Designing a nanobody against a Paenibacillus tyrosine recombinase

An arginine sits on one of this target's helices, offering a positive charge, hydrogen-bonding groups and a long stem for other side chains to lean against. Around it are leucines, isoleucines, a tyrosine and several acidic residues. The target is a Tyr recombinase domain-containing protein from Paenibacillus, possibly just one domain of it, and the binder is a nanobody.

Target sequence: MSRITKDELVLFISDLEKYEDIALLLCTFLGITREELSTLTVNSVLKDDLFLYDRDKTRVFNYNDTSEHQLLRSLLARMNEEEIRNISRNMDERFVRLGELINMKNMTFDYIRASGKEAGTF

Starting nanobody: QVQLVESGGGSVQAGGSLRLSCAASGQTNRIHTMGWFRQAPGKEREGVAALKVLFLIAYYADSVKGRFTVSLDNAKNTVYLQMNSLKPEDTALYYCAAKLYNRRGYLPPGAYDYWGQGTQVTVSA

Folding the sequences together gives this model.
């Protein structure tokens, strides 16, 4: 099964209405985990970094110069607290609905994360 | 609330160039798409170009492809329309517009929430 490429993902998310959905897909493609997504708040979002929490552990996601990192940086800076908390809300249902827009039956968190890994984003 | 102010209009000879500017102010961080529109006397307003500002993806009407280029200066919240190889049929009142959410369509005027007052472009034969 072909993976979605970076260019295909970016074109797809550029047509989505909600910043939460754009952020969900983009974060997942960049290797951010379910647990890290579930704990995002506006306090996680810094100018040059994103602070991620996985249970007890913290890591710093440093934005590099790639277009997809700069896109995420710009996107999160535009989102309010409610939108950031909503990134992970009902994510599995939302992956199904988003996949339907591009006729993809099995678009899942794991599919998008694997596609990002194959594209070399993490 | 978003305010949009166009500038840079004027008169040129056919074959000439102009650059229009659209300065956005107010709650600009929610703008998804900036568009350029034009209206000649007796005609309906038509879409000329659009830019998805976060993604830097541009769309153009067929009549201006290859001649017009839209760009963004994000630090100034300003979108530009570079118009080259101008023709008399480009004569119109040019409007800047913005939409906050991605509704379908980039060139239909009905998709846009905020509008500028317009700047006149006149191209002489």
């Amino acid at each position: 099964m072909s993976r979605i490429t970076k260019d295909e993902l970016v074109l797809f998310i550029s047509d989505l209405e909600k910043y939460e959905d754009i952020a969900l897909l983009l974060c997942t493609f960049l290797g951010i985990t379910r647990e890290e997504l579930s704990t995002l708040t506006v306090n996680s979002v810094l100018k040059d970094d994103l602070f991620l929490y996985d249970r007890d552990k913290t890591r710093v996601f440093n934005y590099n110069d790639t277009s997809e990192h700069q896109l995420l940086r710009s996107l999160l800076a535009r989102m309010n607290e409610e939108e950031i908390r909503n990134i992970s809300r009902n994510m599995d249902e939302r992956f199904v609905r988003l996949g339907e827009l591009i006729n993809m039956k099995n678009m899942t968190f794991d599919y998008i994360r694997a596609s990002g890994k194959e594209a070399g984003t993490f | 609330q978003v305010q949009l102010v166009e500038s840079g209009g004027g008169s040129v000879q056919a074959g000439g160039s102009l650059r229009l500017s659209c300065a956005a102010s107010g709650q600009t961080n929610r703008i998804h798409t900036m568009g350029w529109f034009r209206q000649a006397p007796g005609k309906e307003r038509e879409g000329v170009a659009a830019l998805k500002v976060l993604f830097l993806i541009a769309y153009y009407a067929d009549s201006v492809k290859g001649r017009f280029t839209v760009s963004l200066d994000n630090a100034k919240n300003t979108v530009y329309l570079q118009m080259n190889s101008l023709k008399p049929e480009d004569t119109a009142l040019y409007y800047c517009a913005a939409k906050l959410y991605n509704r379908r369509g980039y060139l239909p005027p009905g998709a846009y929430d905020y509008w500028g007052q317009g700047t006149q472009v006149t191209v002489s034969a």

Every structure and outcome here is a computed prediction that no experiment has checked. Residues are numbered sequentially along each chain, without an antibody numbering scheme.

The arginine is the target's R78. At the start, the nanobody's CDR1 loop reaches it, along with target Y19 and E83. CDR2 lays L54 and F55 against a largely hydrophobic helical surface, while its K52 forms a salt bridge with target D15. CDR3 meets the target around S14, D15 and E17. At each step a script mutates the current lead, the best design so far. Mutated residues always belong to the nanobody.

We begin in CDR1, where H32 hydrogen-bonds to the backbone of target S14 and T33 has no steady contact. What is the expected effect of H32W with T33I? They are expected to enhance binding, and both are kept. W32 rests against target E17, Y19 and I22, while I33 makes no steady contact. The broad indole ring plausibly repays the lost hydrogen bond and some contacts lost by L54 and N102, though I33 may contribute too.

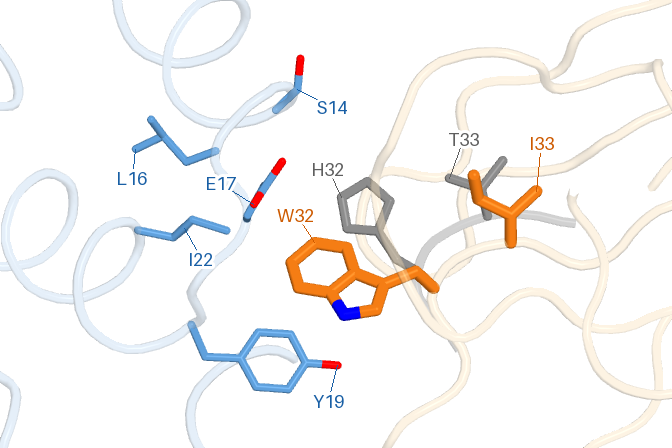
H32W and T33I near target S14, E17, Y19 and I22, with old side chains in gray, new ones in orange and target residues in blue. Only one of the repeated predictions is pictured each time, with dashes for its possible hydrogen bonds; some don't hold up in repeat predictions, and the text doesn't count them.

F55 in CDR2 nestles among target I13, S14, I22 and L71, and R103 in CDR3 grazes target E17. How does F55L with R103E stack up against the current lead? It falls far behind, with no reliable predicted placement on the target. Leucine may underfill the ring's space, and glutamate may be repelled by E17.

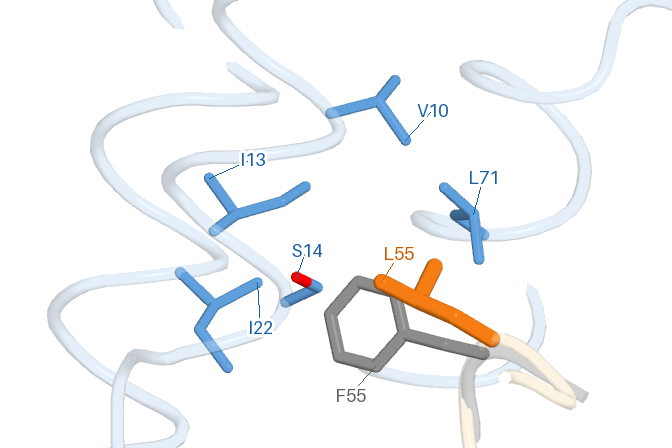
F55L beside target V10, I13, S14, I22 and L71.

The next step pairs F55Y, in that same hydrophobic patch, with V53Y, where CDR2's valine brushes target R78. Does this help or hurt? It is predicted to hurt badly, and the model cannot settle on a complex. A hydroxyl at 55 could be stranded among greasy side chains, or a ring at 53 could crowd R78.

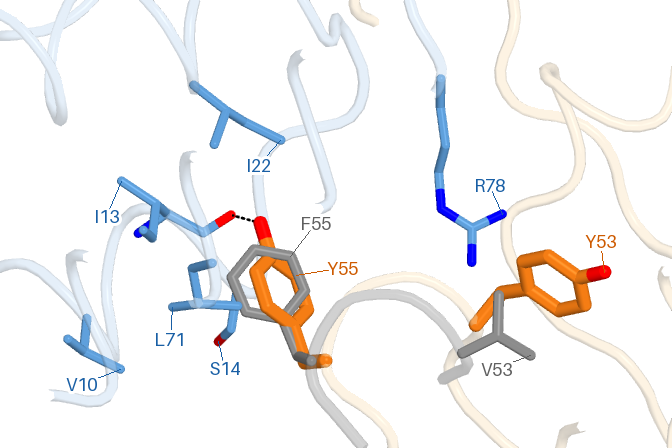
F55Y and V53Y with target V10, I13, S14, I22, L71 and R78.

V53 and its CDR2 neighbor I57 only skim the target, at R78 and S14 respectively. What is the expected affinity change for V53A with I57V? A large decrease, with no dependable binding arrangement. Such faint contacts do not explain it, though these side chains might support the loop's shape.

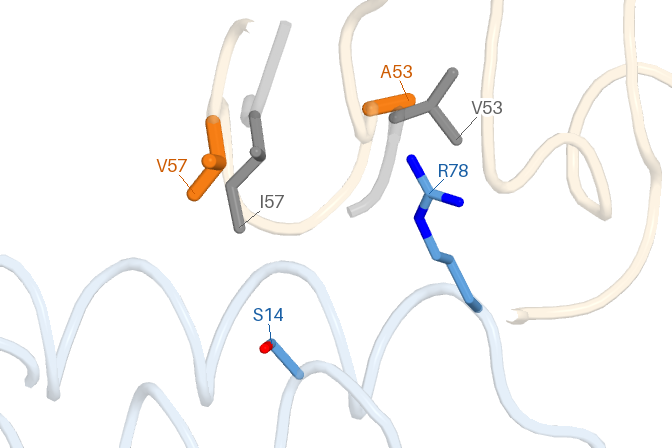
V53A and I57V near target S14 and R78.

W32 covers target E17, Y19 and I22, while CDR3's Y106 now just reaches target D15. Plainly put, does W32A with Y106I help or harm? It harms predicted binding severely, leaving the nanobody's position uncertain. Shrinking the indole to a methyl group is the likelier cause, but Y106I is not cleared.

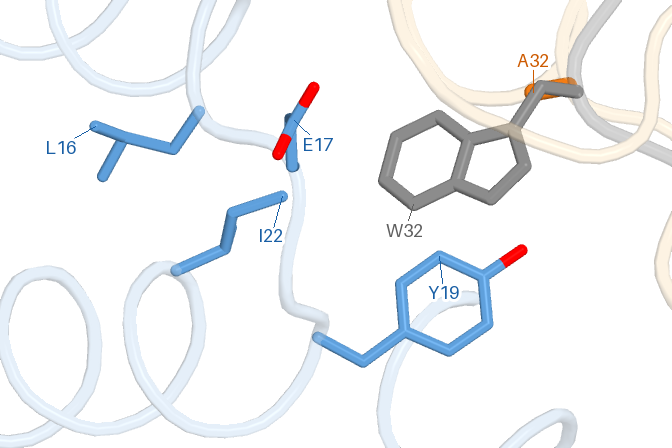
W32A beside target L16, E17, Y19 and I22.

Now come V53T, at the light contact with target R78, and Y101L and A111L, at CDR3 positions with no steady contact in the current lead. Do they affect binding? They seem to: predicted binding improves, and all three are carried forward. T53 hydrogen-bonds to R78, and L54 regains its contact with that arginine. Threonine adds a hydroxyl to a valine-like shape, which should suit this spot, but the new leucines could also be helping from outside the interface.

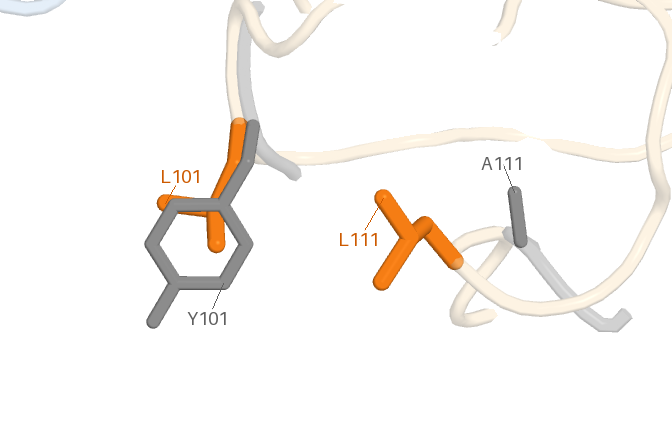
Y101L and A111L, with no target residue near enough to draw.

Both I31 in CDR1, through its backbone, and T53 now hydrogen-bond to target R78. What should we expect from I31S with T53Y? Greatly diminished binding, and no trustworthy model of the complex. This is another setback involving tyrosine at 53, which suggests limited room, although losing I31's bulk might also loosen CDR1.

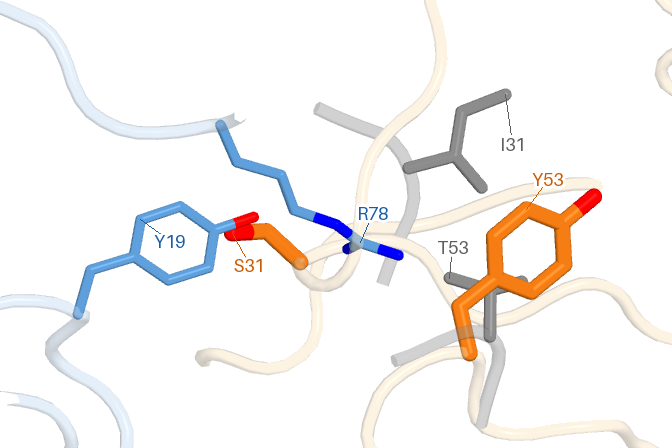
I31S and T53Y laid onto the earlier design's pose, near target Y19 and R78.

L54 lies against target L71, S74, L75 and R78. How does L54Y compare with the current lead when joined by I31L, at the backbone link to R78? It is predicted to be far behind, with no clear docking position. Tyrosine may be too large for the leucine's niche, or the altered branching at 31 may shift the backbone.

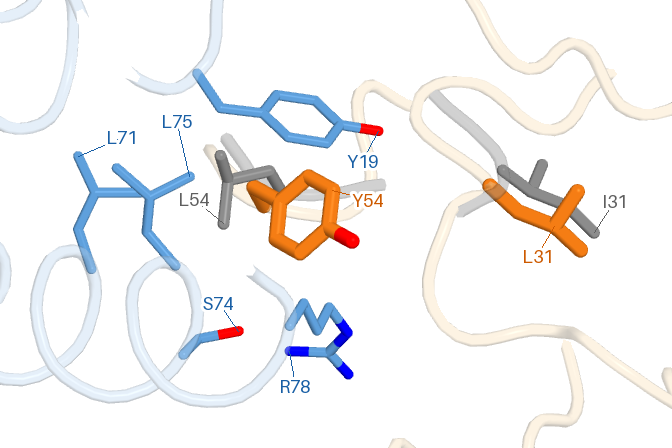
L54Y and I31L with target Y19, L71, S74, L75 and R78.

R30 in CDR1 leans on target Y19, hydrogen-bonds to the R78 backbone and forms a salt bridge with E83. Y106 still grazes target D15. Does R30F with Y106N help or hurt? It hurts greatly in the prediction, which yields no convincing complex. Phenylalanine cannot replace arginine's charge or side-chain hydrogen bonds, a likely explanation, though Y106 changes as well.

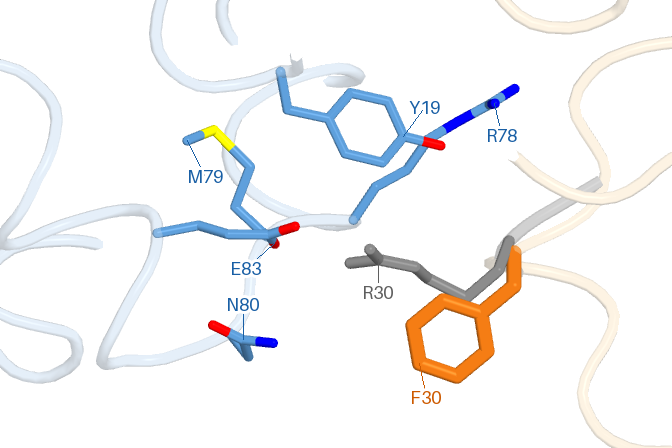
R30F laid onto the earlier design's pose, beside target Y19, R78, M79, N80 and E83.

In the current lead, W32 contacts target Y19 and I22, and L101 has no steady partner. What affinity change is expected for W32N with L101Y? A decrease. N32 makes only glancing contact with target Y19 and R78, and Y101 finds no steady partner either. The small amide probably covers too little of the surface that tryptophan occupied.

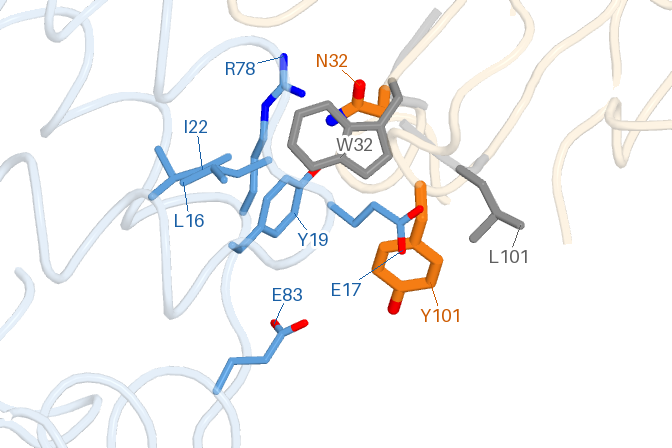
W32N and L101Y with target L16, E17, Y19, I22, R78 and E83.

W32Y, T53S and F55L together alter the ring on target Y19 and I22, the hydrogen bond to R78 and the ring among I13, S14, I22 and L71. Do these conservative swaps help or harm? They are predicted to do great harm, and no stable placement emerges. Each trims a side chain, so the losses may add up. F55L has now appeared in two collapses, though never alone.

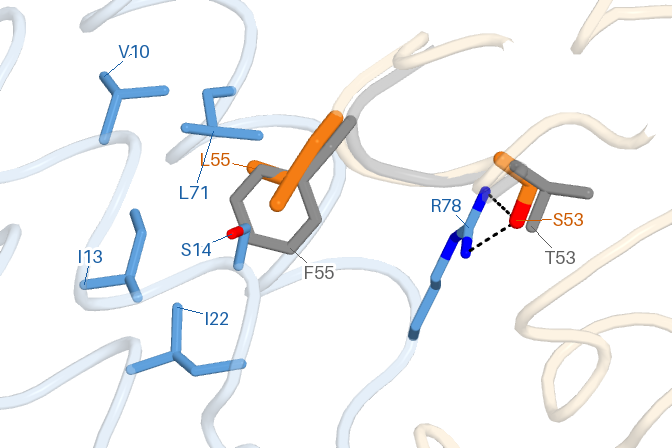
F55L and T53S near target V10, I13, S14, I22, L71 and R78.

N102 in CDR3 hydrogen-bonds to the backbone of target S14 and L16, while L54 sits against L71, S74, L75 and R78. Does L54M with N102R affect binding? It appears to: modelled binding weakens. R102 keeps those bonds and adds contact with target E17 and Y19, but M54 loses S74. W32 also leaves Y19 and I22, bonding to the S14 backbone instead, and I31 loses its bond to R78. The long arginine may be displacing tryptophan, a reminder that new contacts can cost existing ones.

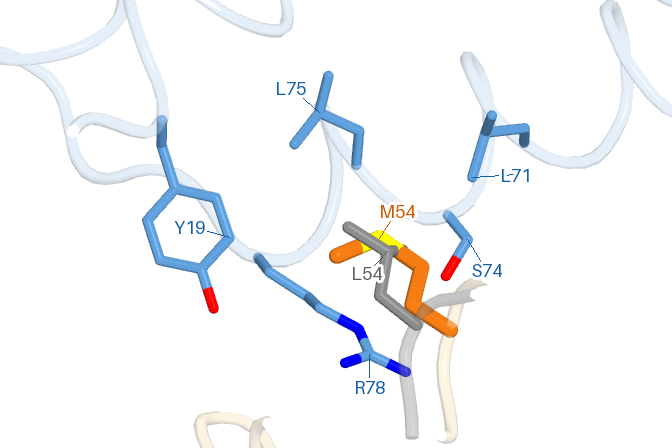
L54M beside target Y19, L71, S74, L75 and R78.

Neither L101 nor P108 in CDR3 touches the target steadily. What is the expected effect of L101S with P108S? They are expected to enhance binding greatly, and both join the current lead. The serines make no steady contact themselves, but W32 regains target E17, and CDR1's N29 gains a backbone hydrogen bond to target Y19 and contact with R78. The effect looks indirect: perhaps a changed CDR3 shape lets CDR1 sit closer.

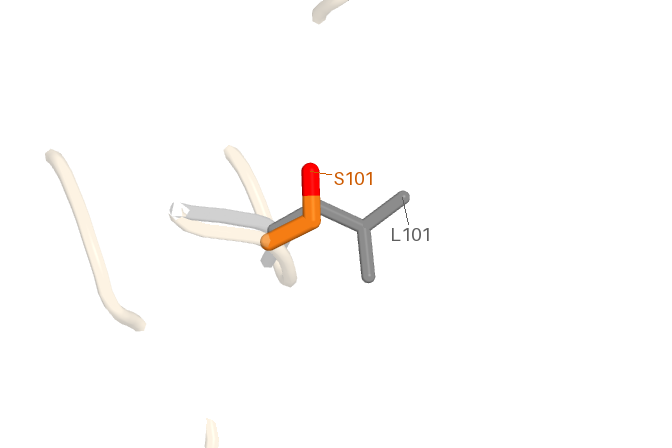
L101S, with no target residue close enough to show.

With N29 engaging target Y19 and R78, and R103 still skimming target E17, how does N29S with R103M stack up? Roughly level in predicted binding, so the current lead stays. S29 preserves N29's contacts, and M103 skims E17 as arginine did. A backbone bond needs no particular side chain, which probably explains the tolerance at 29, and the charge at 103 looks dispensable.

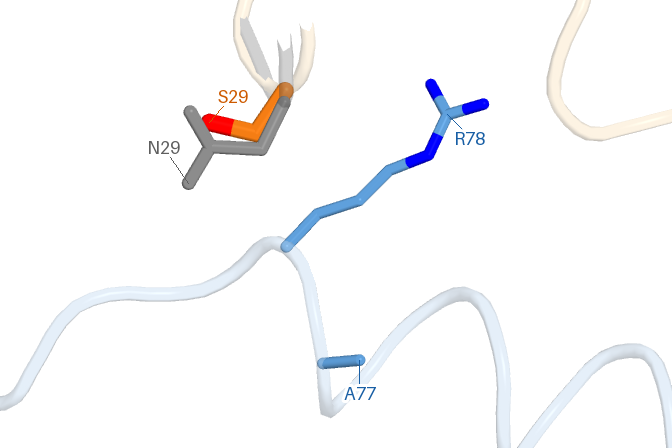
N29S near target A77 and R78.

W32 now spans target E17, K18, Y19 and I22, T53 bonds to R78 through both backbone and side chain, and S108 has no steady contact. Does restoring the starting residues with W32H, T53V and S108P help or hurt? The model says it hurts a great deal. H32 bonds to the E17 backbone and touches Y19 but misses K18 and I22. V53 only brushes R78, and L54 loses it. Reduced coverage is a plausible cause, as is the returning proline.

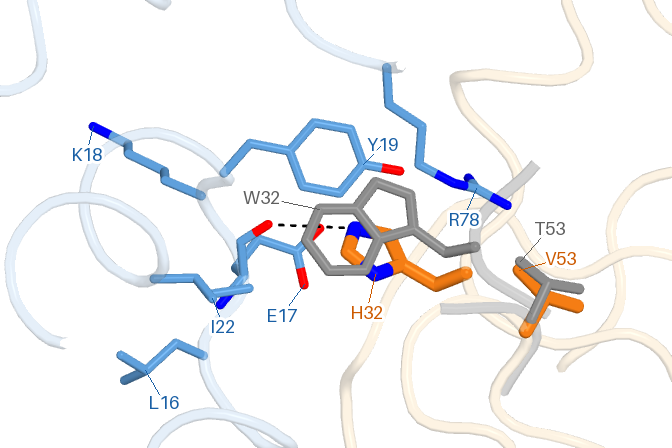
W32H and T53V with target L16, E17, K18, Y19, I22 and R78.

Next, W32N replaces that same broad contact, alongside G105V, at a CDR3 position with no steady partner, and Y106R, at the edge of target D15. What is the expected affinity change? A decrease. N32 hydrogen-bonds to target Y19 and R78 and touches Y19, while V105 stays out of steady contact and R106 merely grazes D15. S101 and N102 gain bonds to target E17, but N29 loses its contacts and T53 its backbone bond. The added polar contacts apparently cannot make up for these losses and the missing indole.

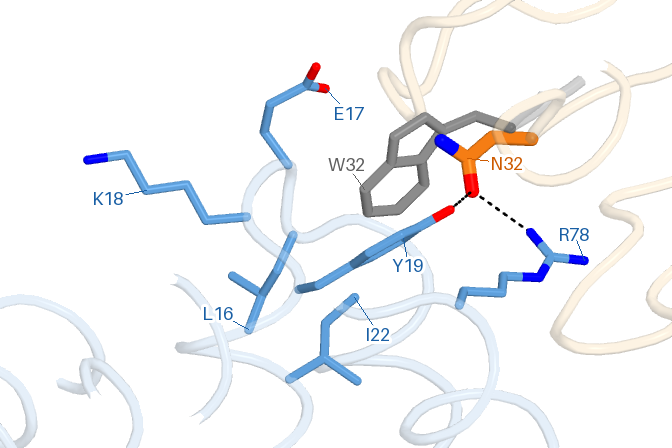
W32N beside target L16, E17, K18, Y19, I22 and R78.

I31 and T53 both hold target R78 by hydrogen bonds in the current lead. Does I31T with T53R help or harm? It harms predicted binding badly. T31 is left with only a faint contact, R53 puts a positive charge close to R78, and R30 loses target Y19. Repulsion between the arginines is a natural explanation, probably compounded by the disturbed CDR1.

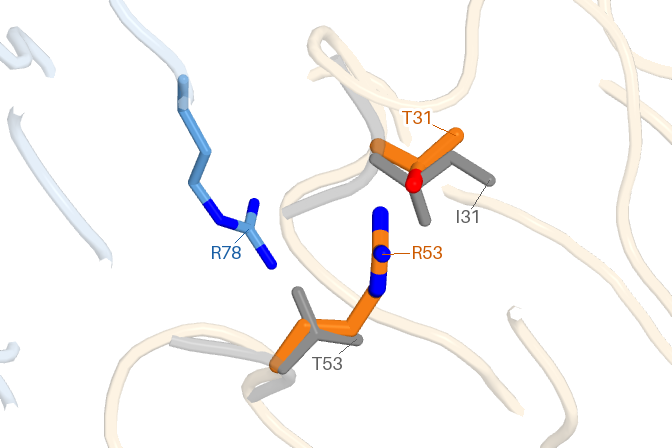
T53R and I31T next to target R78.

N29Q changes the residue that bonds to target Y19 and leans on R78, while T53V removes the hydroxyl that bonds to R78. Does the pair affect binding? It doesn't appear to in the model, and the current lead is retained. V53 loses threonine's bonds and L54 loses contact with R78, but Q29 keeps N29's contacts and adds a backbone bond to R78. Either that compensates, or threonine's bonds matter less than they seem to.

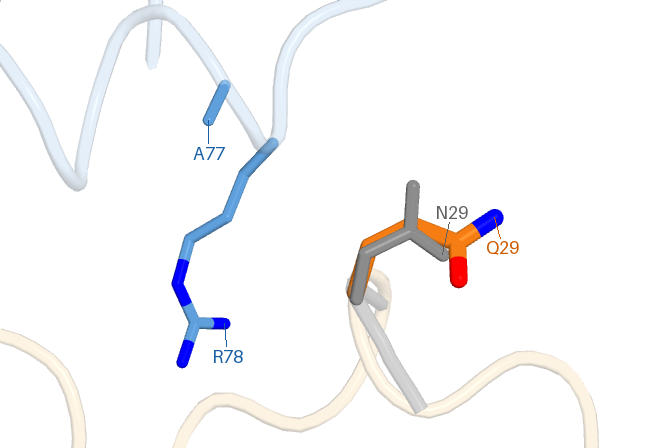
N29Q near target A77 and R78.

The best design overall is the one produced by L101S and P108S. Relative to the start it carries H32W, T33I, V53T, Y101S, P108S and A111L. It is predicted to bind far better, and the model is confident about its interface.

Final nanobody: QVQLVESGGGSVQAGGSLRLSCAASGQTNRIWIMGWFRQAPGKEREGVAALKTLFLIAYYADSVKGRFTVSLDNAKNTVYLQMNSLKPEDTALYYCAAKLSNRRGYLSPGLYDYWGQGTQVTVSA

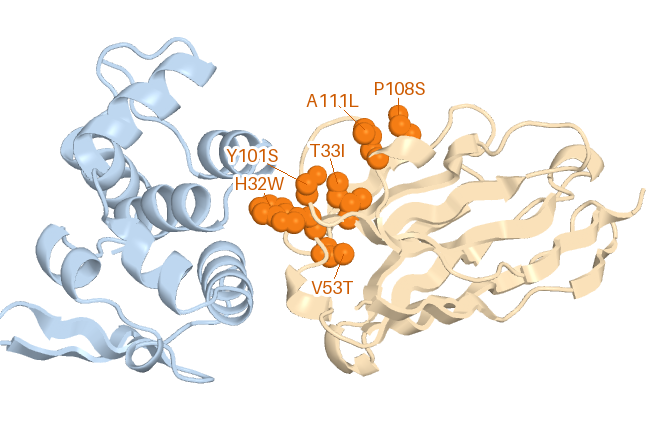
The whole final complex, with the target in pale blue, the nanobody in pale orange and side chains that differ from the start as orange spheres.

So what does this target want from a binder? Since mutations always came in groups, the preferences at single positions are inferences. The predictions favor a broad tryptophan at nanobody position 32, across target E17, K18, Y19 and I22. They favor F55 in the patch around target I13, I22 and L71, with L54 against L71 and L75. Every variant that replaced W32, L54 or F55 fared worse.

Around target R78, the predictions favor R30, which also reaches Y19 and E83, along with I31 and a small, branched, uncharged residue at 53, either threonine or valine. On the other side of the site, the best design keeps K52 paired with target D15 and N102 bonded to the backbone of S14 and L16. Position 29 accepts several polar side chains and 103 accepts methionine, while serines at 101 and 108 are favored together despite making no steady contact.

The predictions argue against bulk or positive charge at 53, against shrinking the aromatic side chains at 32 and 55, and against trading that close hydrophobic fit for extra hydrogen bonds.